Scientist: A binder at this site has to cover exposed leucines on a mostly helical surface while accommodating the glutamines and charged side chains around them. How does a nanobody do both on the HTH-type transcriptional repressor NicS, from Burkholderiaceae?

The target sequence is: MPSSDTSAKRQPTAKRTRGRPSGTAHVGFDSLLRCARQRFAKQGYAATSVREIAGLAGVDPALMAHHFGSKEGLWTAVVDQLAAQLAQLIETTKQLRNSRMSPIERIRQALTLLTDSVFENPDIGMFLSTATTEHGERLNVLVERLISPYRDALIPLLEDAIEAGKMKPHDPELLHAMIVNSISNTISYGHVLEKFSTLPEQPEKFKQGVLEIAMGLLR

The starting nanobody is: QVQLQESGGGLVQAGGSLRLSCTTSGFDFSRSFLSWFRQAPGEEREFVGEIFVAAEITRYADSVKGRFTISRDNAKNTFYLQMNSLKTEDTAVYYCARSRLFPWGGGPEGADPWGQGTQVTVSS

A model of the two together, with the target as the first chain:
């Protein structure tokens, strides 16, 4: 917070408490967790150390140990932060089912939201690409807290379109997996595409192309 | 250039109604999340409500649910806050803003850019 109390005077009366805590009062941990997410994305869980992340983030390792307990605790916190950061995408996608749009247009809007979100934050796709190589409890945390909530929002839109005869009746889980993975990885690893195409240098055209191809996969 | 401009503020008696408008330019209105916030003297900016323009999906702070309604006019790149059953505690400067999809939560740190604000004063 930019404001500070520079007064040395004793404060004799109780001050009115703020109604709701500012989100900015907790931003320090958000930056740390984003740093952790980027390292996990780049190196994977096994090769990443809590001390390395503390050093990169400029944070006292004792503070990290106190707050997160362990590397697995830090992993869970990273997953939870990402889930919270995507909560509006998830909730809006869920509510599209109740909109006045056609089943196909609802899906188009859902994929537009996903595309825009990944485009603005490519490390989301990078983290998910690496994190899904995990097994056991770390994978369970990732699936239950992040992947399943989004899947639960999108699948009904796909099922509605299939039931309405607007899409071929492929397995909705397979459609979800292929569409989300293709959008997320293509955008997050756009630097690979740049070796062969100038399209990523044209952001709006790039996003539109990704969306059009993804929608074509659903026909 | 991205711009948002509020209008429609003023003085109204408790129990009355008022409609605010926010005219936008310089960005894709139809793909946007757009929000209303308010700030009473000595307080932080407070989320009032939000619209996902394309689908007209709205959500509201608990303090205004049932009294306030957000709508939009795609042809004018404008969205509105209809305020009914106004209370003296609704007195504030009202701001419209473009919300980023990320981070979630509708807090002021997730909004950029902002309008200049319009004063709403509810008298008893």
């Amino acid at each position: 917070m930019p404001s500070s109390d520079t007064s040395a005077k004793r404060q004799p009366t109780a001050k009115r408490t703020r109604g709701r805590p500012s989100g900015t009062a907790h931003v320090g941990f958000d930056s740390l967790l984003r740093c952790a997410r980027q390292r996990f994305a780049k190196q994977g869980y096994a090769a990443t150390s809590v001390r390395e992340i503390a050093g990169l983030a400029g944070v006292d390792p004792a503070l990290m140990a106190h707050h997160f307990g362990s590397k697995e605790g830090l992993w869970t916190a990273v997953v939870d932060q990402l889930a919270a950061q995507l909560a509006q995408l998830i909730e809006t996608t869920k509510q599209l089912r109740n909109s006045r749009m056609s089943p196909i247009e609802r899906i188009r809007q859902a994929l537009t939201l996903l595309t825009d979100s990944v485009f603005e934050n490519p490390d989301i796709g990078m983290f998910l690409s690496t994190a899904t190589t995990e097994h056991g409890e770390r994978l369970n945390v990732l699936v239950e807290r992040l992947i399943s909530p989004y899947r639960d929002a999108l699948i009904p839109l796909l099922e509605d379109a299939i039931e309405a005869g607007k899409m071929k009746p492929h397995d909705p889980e397979l459609l979800h997996a292929m569409i989300v993975n293709s959008i997320s990885n293509t955008i997050s690893y756009g630097h690979v595409l740049e070796k062969f195409s100038t399209l990523p240098e044209q952001p709006e055209k790039f996003k539109q192309g990704v969306l059009e191809i993804a929608m074509g996969l659903l026909r | 250039q991205v711009q948002l401009q509020e209008s429609g503020g003023g003085l109204v008696q408790a129990g009355g109604s008022l409609r605010l408008s926010c005219t936008t330019s310089g960005f894709d209105f139809s793909r946007s999340f757009l929000s209303w916030f308010r700030q009473a003297p000595g307080e932080e900016r407070e989320f009032v409500g939000e619209i996902f323009v394309a689908a007209e999906i709205t959500r509201y702070a608990d303090s205004v649910k049932g009294r306030f309604t957000i709508s939009r006019d795609n042809a004018k790149n404008t969205f509105y806050l209809q305020m009914n059953s106004l209370k003296t505690e609704d007195t504030a400067v009202y701001y419209c803003a473009r919300s980023r999809l990320f981070p979630w939560g509708g807090g002021p740190e997730g909004a950029d850019p902002w309008g200049q604000g319009t004063q709403v004063t509810v008298s008893s």

Colleague: Every statement about binding here comes from a computed assessment of a predicted structure, and nothing is measured. Numbering runs sequentially along each chain, with no antibody scheme. In the starting binder, CDR1 offers R31 to target D116 and E204, while F33 and CDR2's F52 cover target T92 and L113. CDR3 adds hydrophobic contacts through L101 and F102. Each round is compared with the reference, the best design so far.

Scientist: What does A55Y do in CDR2?

Colleague: It ranks far lower, so the start remains the reference. A55 rests against target M101, and with tyrosine there is no reliable model of the complex. A spot that suits a methyl group may lack room for an aromatic ring.

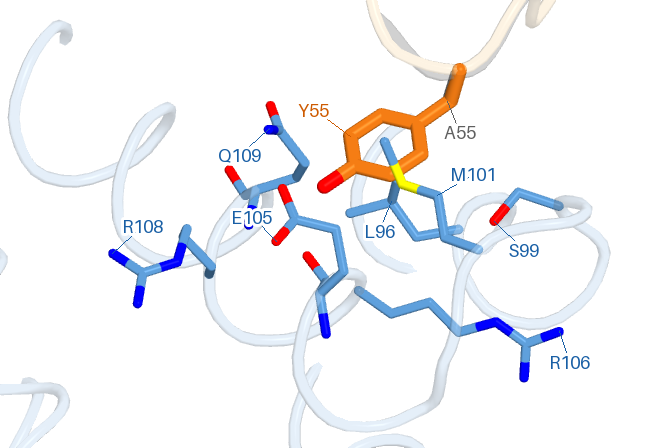
Binder A55Y is overlaid on the earlier pose near target L96, M101 and Q109, with the old side chain gray, the new one orange and target residues blue. In every panel, a dashed line is a polar contact in that particular model; the text follows the consensus of the predictions, so the two can differ.

Scientist: And next door, A54H?

Colleague: That is predicted to diminish binding greatly, and alanine stays. A54 only grazes target M101 and Q109, yet the histidine variant cannot be placed with confidence. So little contact is at stake that added bulk or polarity seems the likelier cause.

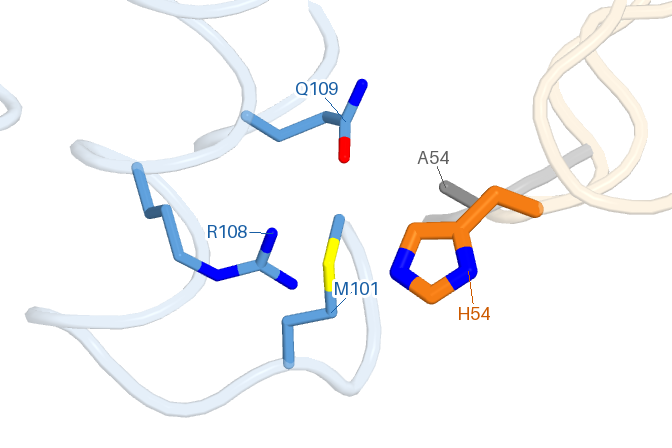
Binder A54H is shown with target M101, R108 and Q109.

Scientist: How about F52Y, in the same loop?

Colleague: It ranks higher and becomes the reference. The pose shifts, but the ring still covers target T92 and L113, and tyrosine adds a hydrogen bond to target Q109. Its hydroxyl plausibly lets one residue serve both a hydrophobic patch and the polar edge beside it.

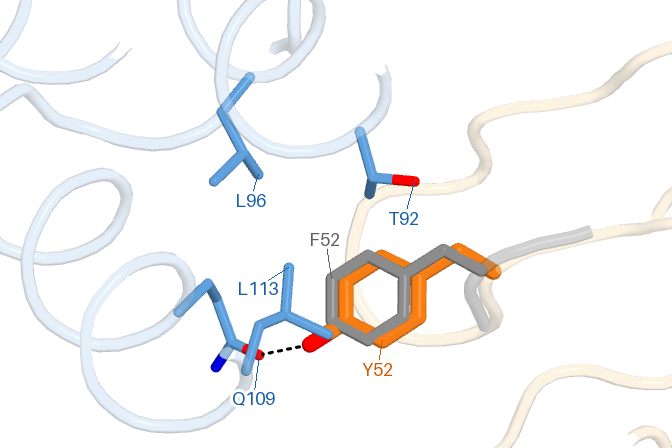
Binder F52Y is shown among target T92, L96, Q109 and L113.

Scientist: What happens with R59Q in CDR2, plus L101N and P108K in CDR3?

Colleague: The set is expected to reduce affinity and is dropped. In the reference, L101 lies against target Q88 and S117, whereas asparagine finds no stable partner in the altered pose. Binder positions 59 and 108 only brush the target before and after. Lost leucine packing is a reasonable suspect, though this round does not isolate it.

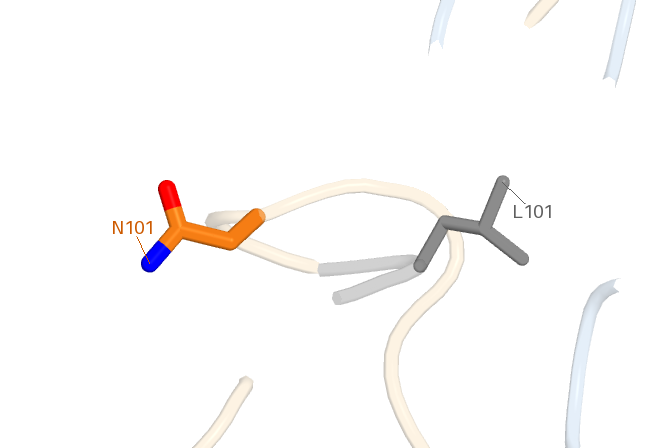
Binder L101N is shown with the old binder laid onto the new pose and no target residue close enough to draw.

Scientist: And F102L alone, in CDR3?

Colleague: It is predicted to be harmless, ranking about the same, so the reference keeps F102. Phenylalanine contacts target Q85, L86, S117, N121 and I124. After a shift in pose, leucine retains target Q85, N121 and I124, which suggests that an aromatic ring is dispensable here.

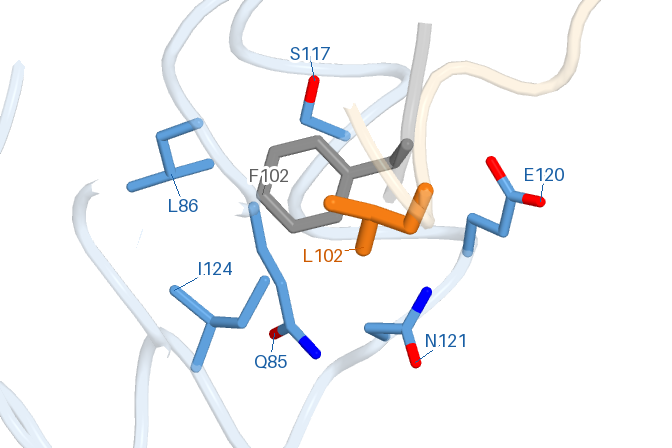
Binder F102L is shown near target Q85, S117, N121 and I124.

Scientist: Suppose F102L comes with S99R and W104I, also in CDR3?

Colleague: Together they are predicted to boost binding, and all three enter the reference. L102 makes a backbone hydrogen bond to target Q85 and nestles against target L86, L89, S117 and N121. Where W104 leans on target Q88, isoleucine meets target Q85, while position 99 has no lasting contact either way.

As the pose moves, target Q88 trades its contacts with binder F33, E50 and L101 for packing and a hydrogen bond with binder R59, and L101 reaches target E120. Since F102L alone is neutral, the gain presumably needs at least one of its companions.

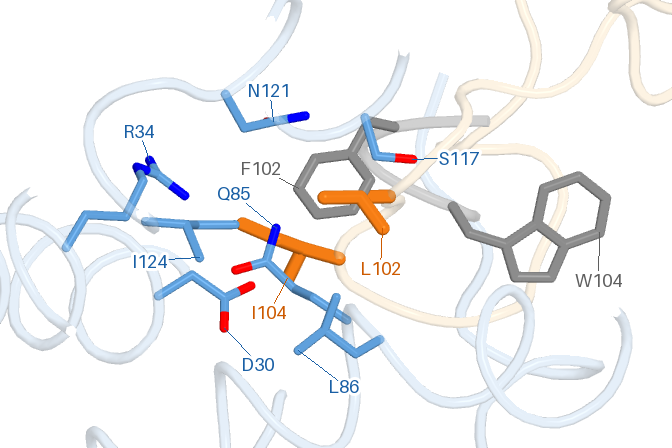
Binder F102L and W104I are shown with target D30, R34, Q85, S117 and N121.

Scientist: Staying in that loop, what about I104F with G107N?

Colleague: The pair ranks worse, leaving the reference as it is. Phenylalanine keeps isoleucine's contact with target Q85 and adds target R34, R37 and Q81. Position 107 has no steady partner before or after, and the shifted pose has L102 exchange target L89 for I124. These contacts do not explain the decline, although replacing glycine could restrict the loop's shape.

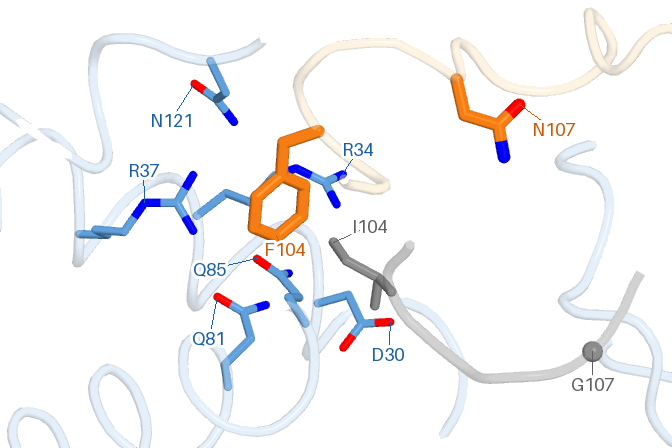
Binder I104F and G107N are shown with target R34, R37, Q81 and Q85, the old binder laid onto the new pose.

Scientist: How do R31K in CDR1 and I57R in CDR2 fare?

Colleague: They rank far worse, and neither is kept. In the reference, R31 forms a salt bridge with target D116, close to the like charge of target K207, and I57 sits on target Q95 and L96. The variant has no dependable pose. Lysine may not reproduce arginine's geometry, or a charge at 57 may be unwelcome against a leucine.

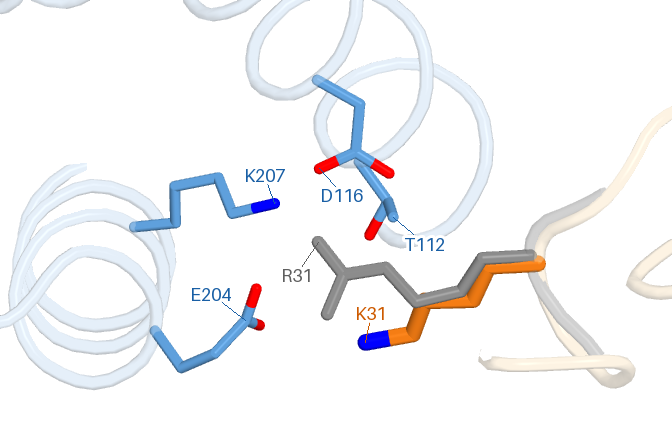
Binder R31K is overlaid on the earlier pose near target T112, D116, E204 and K207.

Scientist: And L102T with A111Y, both in CDR3?

Colleague: These are expected to enhance affinity, giving a new reference. In a shifted pose, T102 keeps the backbone hydrogen bond to target Q85 and adds both backbone and side-chain hydrogen bonds to target E120. It gives up leucine's wider packing and rests on target S117 and I124. A hydroxyl suits a carboxylate partner, so threonine is the likelier contributor. Position 111 makes no steady contact as either residue, but an indirect effect remains possible.

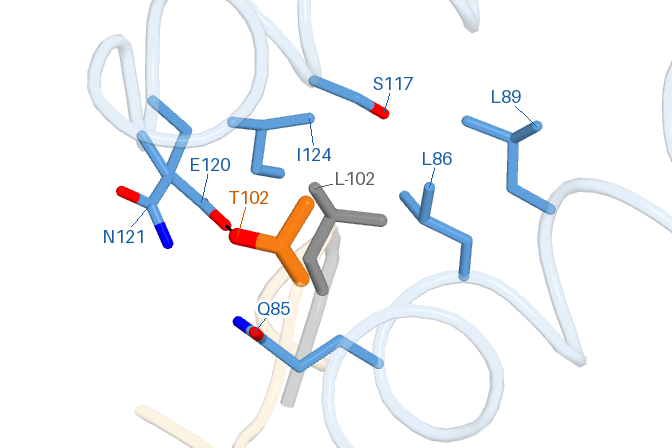
Binder L102T is shown among target Q85, S117, E120 and I124.

Scientist: What comes of A54W, R99S and I104S together?

Colleague: They are predicted to be very harmful, so the reference stands. In its current pose, R99 lies against target Q88, I104 against target D30, R34 and Q85, and A54 just reaches target M101 and Q109. No trustworthy complex emerges for the variant. The serines could remove useful packing, and tryptophan could crowd position 54, as suspected for histidine.

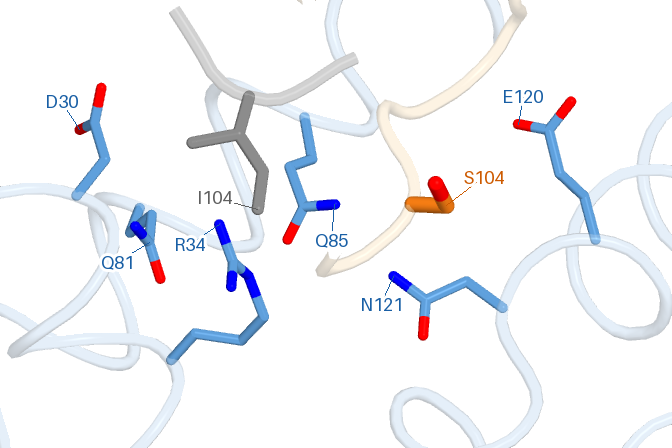
Binder I104S is overlaid on the earlier pose near target D30, R34, Q81 and Q85.

Scientist: What about Y52I, R59T and R99T?

Colleague: This round ranks much lower and is set aside. Both binder arginines contact target Q88 in the reference, while Y52 spans target T92, L113 and Q109. The variant's placement is uncertain, but isoleucine cannot supply tyrosine's hydrogen bond, and threonines may be too short to stand in for the arginines.

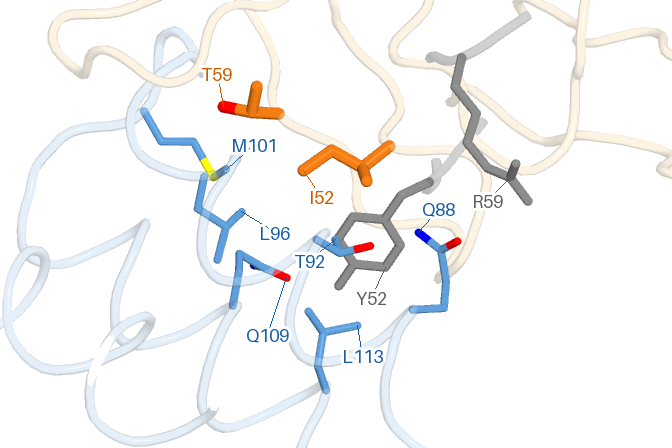
Binder Y52I and R59T are shown with target Q88, T92, Q109 and L113.

Scientist: And one substitution in each loop, F33Y, I57V and L101F?

Colleague: Predicted binding diminishes sharply, and none carries forward. In the reference, F33 fits against target Q88, T92 and L113, and I57 against target Q95 and L96. L101 lines target D116, S117 and E120, with a backbone hydrogen bond to the last. Without a credible pose for the variant, a buried hydroxyl at 33, shorter reach at 57 and crowding at 101 are all possible explanations.

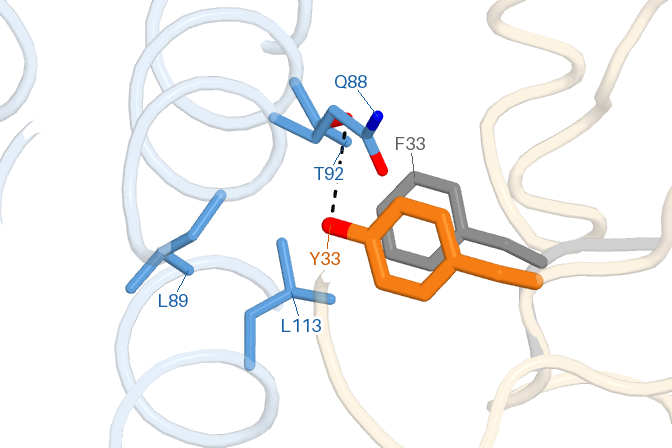
Binder F33Y is shown with target Q88, L89, T92 and L113.

Scientist: What if F33Y comes with R99D and R100V in CDR3?

Colleague: That also ranks far lower, and the reference holds. F33 and R99 share target Q88, while R100 only skims target E120. The new contacts cannot be modelled reliably. Making CDR3 more negative may be unfavorable near the target's acidic residues. F33Y appears in both of these rounds, but never alone, so its part is unresolved.

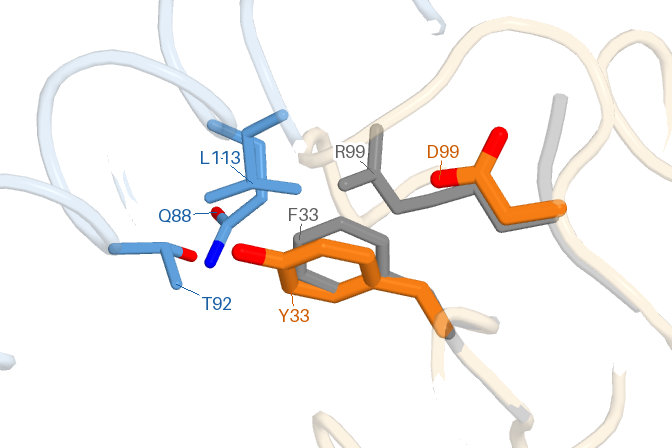
Binder F33Y and R99D are overlaid on the earlier pose near target Q88, T92 and L113.

Scientist: How does the combination of R31N, Y52L and I104W do?

Colleague: It is expected to reduce affinity greatly and is not adopted. No convincing pose is available, so the reasoning rests on the reference. Neutral asparagine cannot replace R31's salt bridge to target D116, and leucine lacks the hydroxyl that Y52 offers target Q109. Tryptophan is accommodated at 104 in the starting design, but may not fit isoleucine's present place by target D30, R34 and Q85.

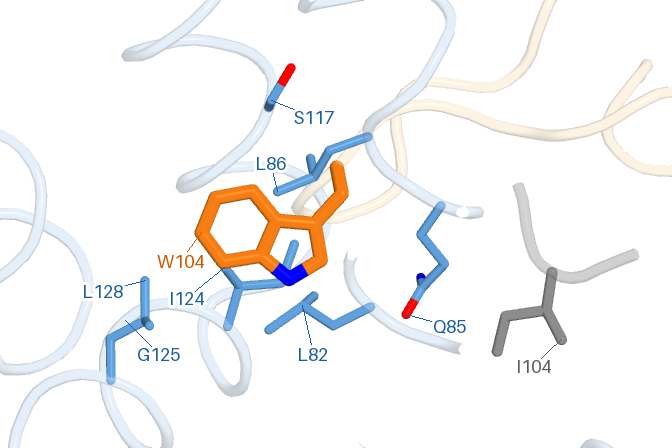
Binder I104W is overlaid on the earlier pose near target L82, Q85, L86 and I124.

Scientist: What about L101R, P103L and I104N, all in CDR3?

Colleague: They rank lower, so the reference is unchanged. R101 touches target E120 and hydrogen-bonds to its backbone, but lacks leucine's packing on target D116 and S117. Where proline only grazes target Q85, L103 reaches target L86, L89 and S117. N104 loses isoleucine's contacts.

The pose also shifts. R99 swaps packing for a hydrogen bond at target Q88, R31 leaves target T112, and T102 gains target L113 but loses its backbone bond to target Q85. The losses apparently outweigh the new contacts.

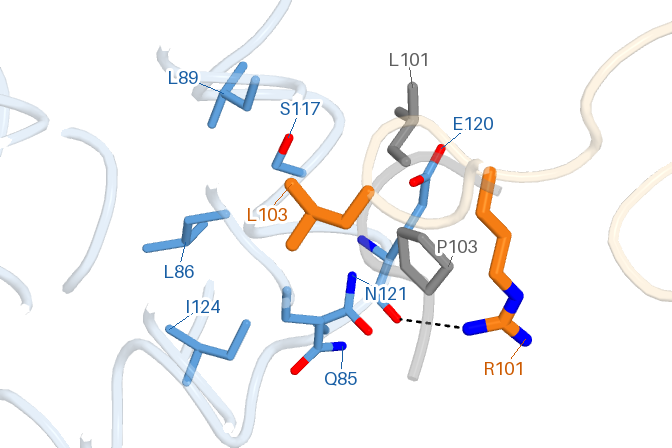
Binder L101R and P103L are shown with target Q85, L86, L89, S117 and E120.

Scientist: And R31N, Y52M and T102N?

Colleague: The prediction is that they are strongly harmful, and they are left out. The variant has no well-defined position on the target. It removes the charge that R31 presents to target D116 and the hydroxyl that Y52 presents to target Q109. Asparagine can form hydrogen bonds, but perhaps not with the geometry that T102 offers target E120. Any of these could contribute.

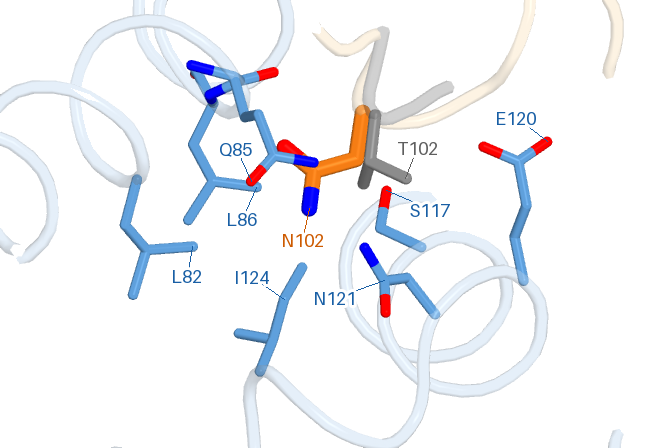
Binder T102N is overlaid on the earlier pose near target Q85, S117, E120 and I124.

Scientist: Which design ranks best overall?

Colleague: The one carrying F52Y, S99R, F102T, W104I and A111Y, which ranks far higher than the start and has a confidently predicted interface.

Its sequence is: QVQLQESGGGLVQAGGSLRLSCTTSGFDFSRSFLSWFRQAPGEEREFVGEIYVAAEITRYADSVKGRFTISRDNAKNTFYLQMNSLKTEDTAVYYCARRRLTPIGGGPEGYDPWGQGTQVTVSS

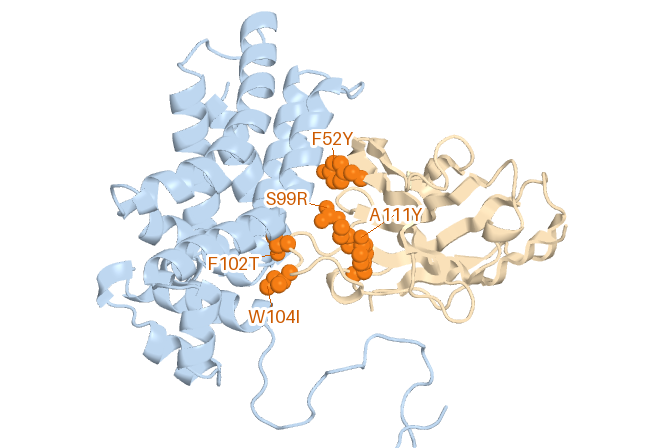
The whole final complex is shown with the target pale blue, the binder pale orange and the side chains that differ from the start as orange spheres.

Scientist: So what does this target want from a binder?

Colleague: The predictions favor hydrophobic packing with hydrogen bonds at its edges. The clearest case is tyrosine at binder position 52, which joins F33 over target T92 and L113 and bonds to target Q109. Nearby, alanine is preferred to the larger rings tried at 54 and 55.

The other preferences come from combined substitutions and are less certain. They point to arginine at 31 for target D116, isoleucine at 57 for target Q95 and L96, and arginines at 59 and 99 along target Q88. In CDR3, they also favor leucine at 101 and threonine at 102 beside target S117 and E120, with isoleucine at 104 against target Q85.

The predictions argue against crowding target M101, stripping positive charge from CDR3, or putting small polar residues at 101 and 104. Touching more of the target is not enough by itself, since a small side chain with a suitable partner may serve better than a large one.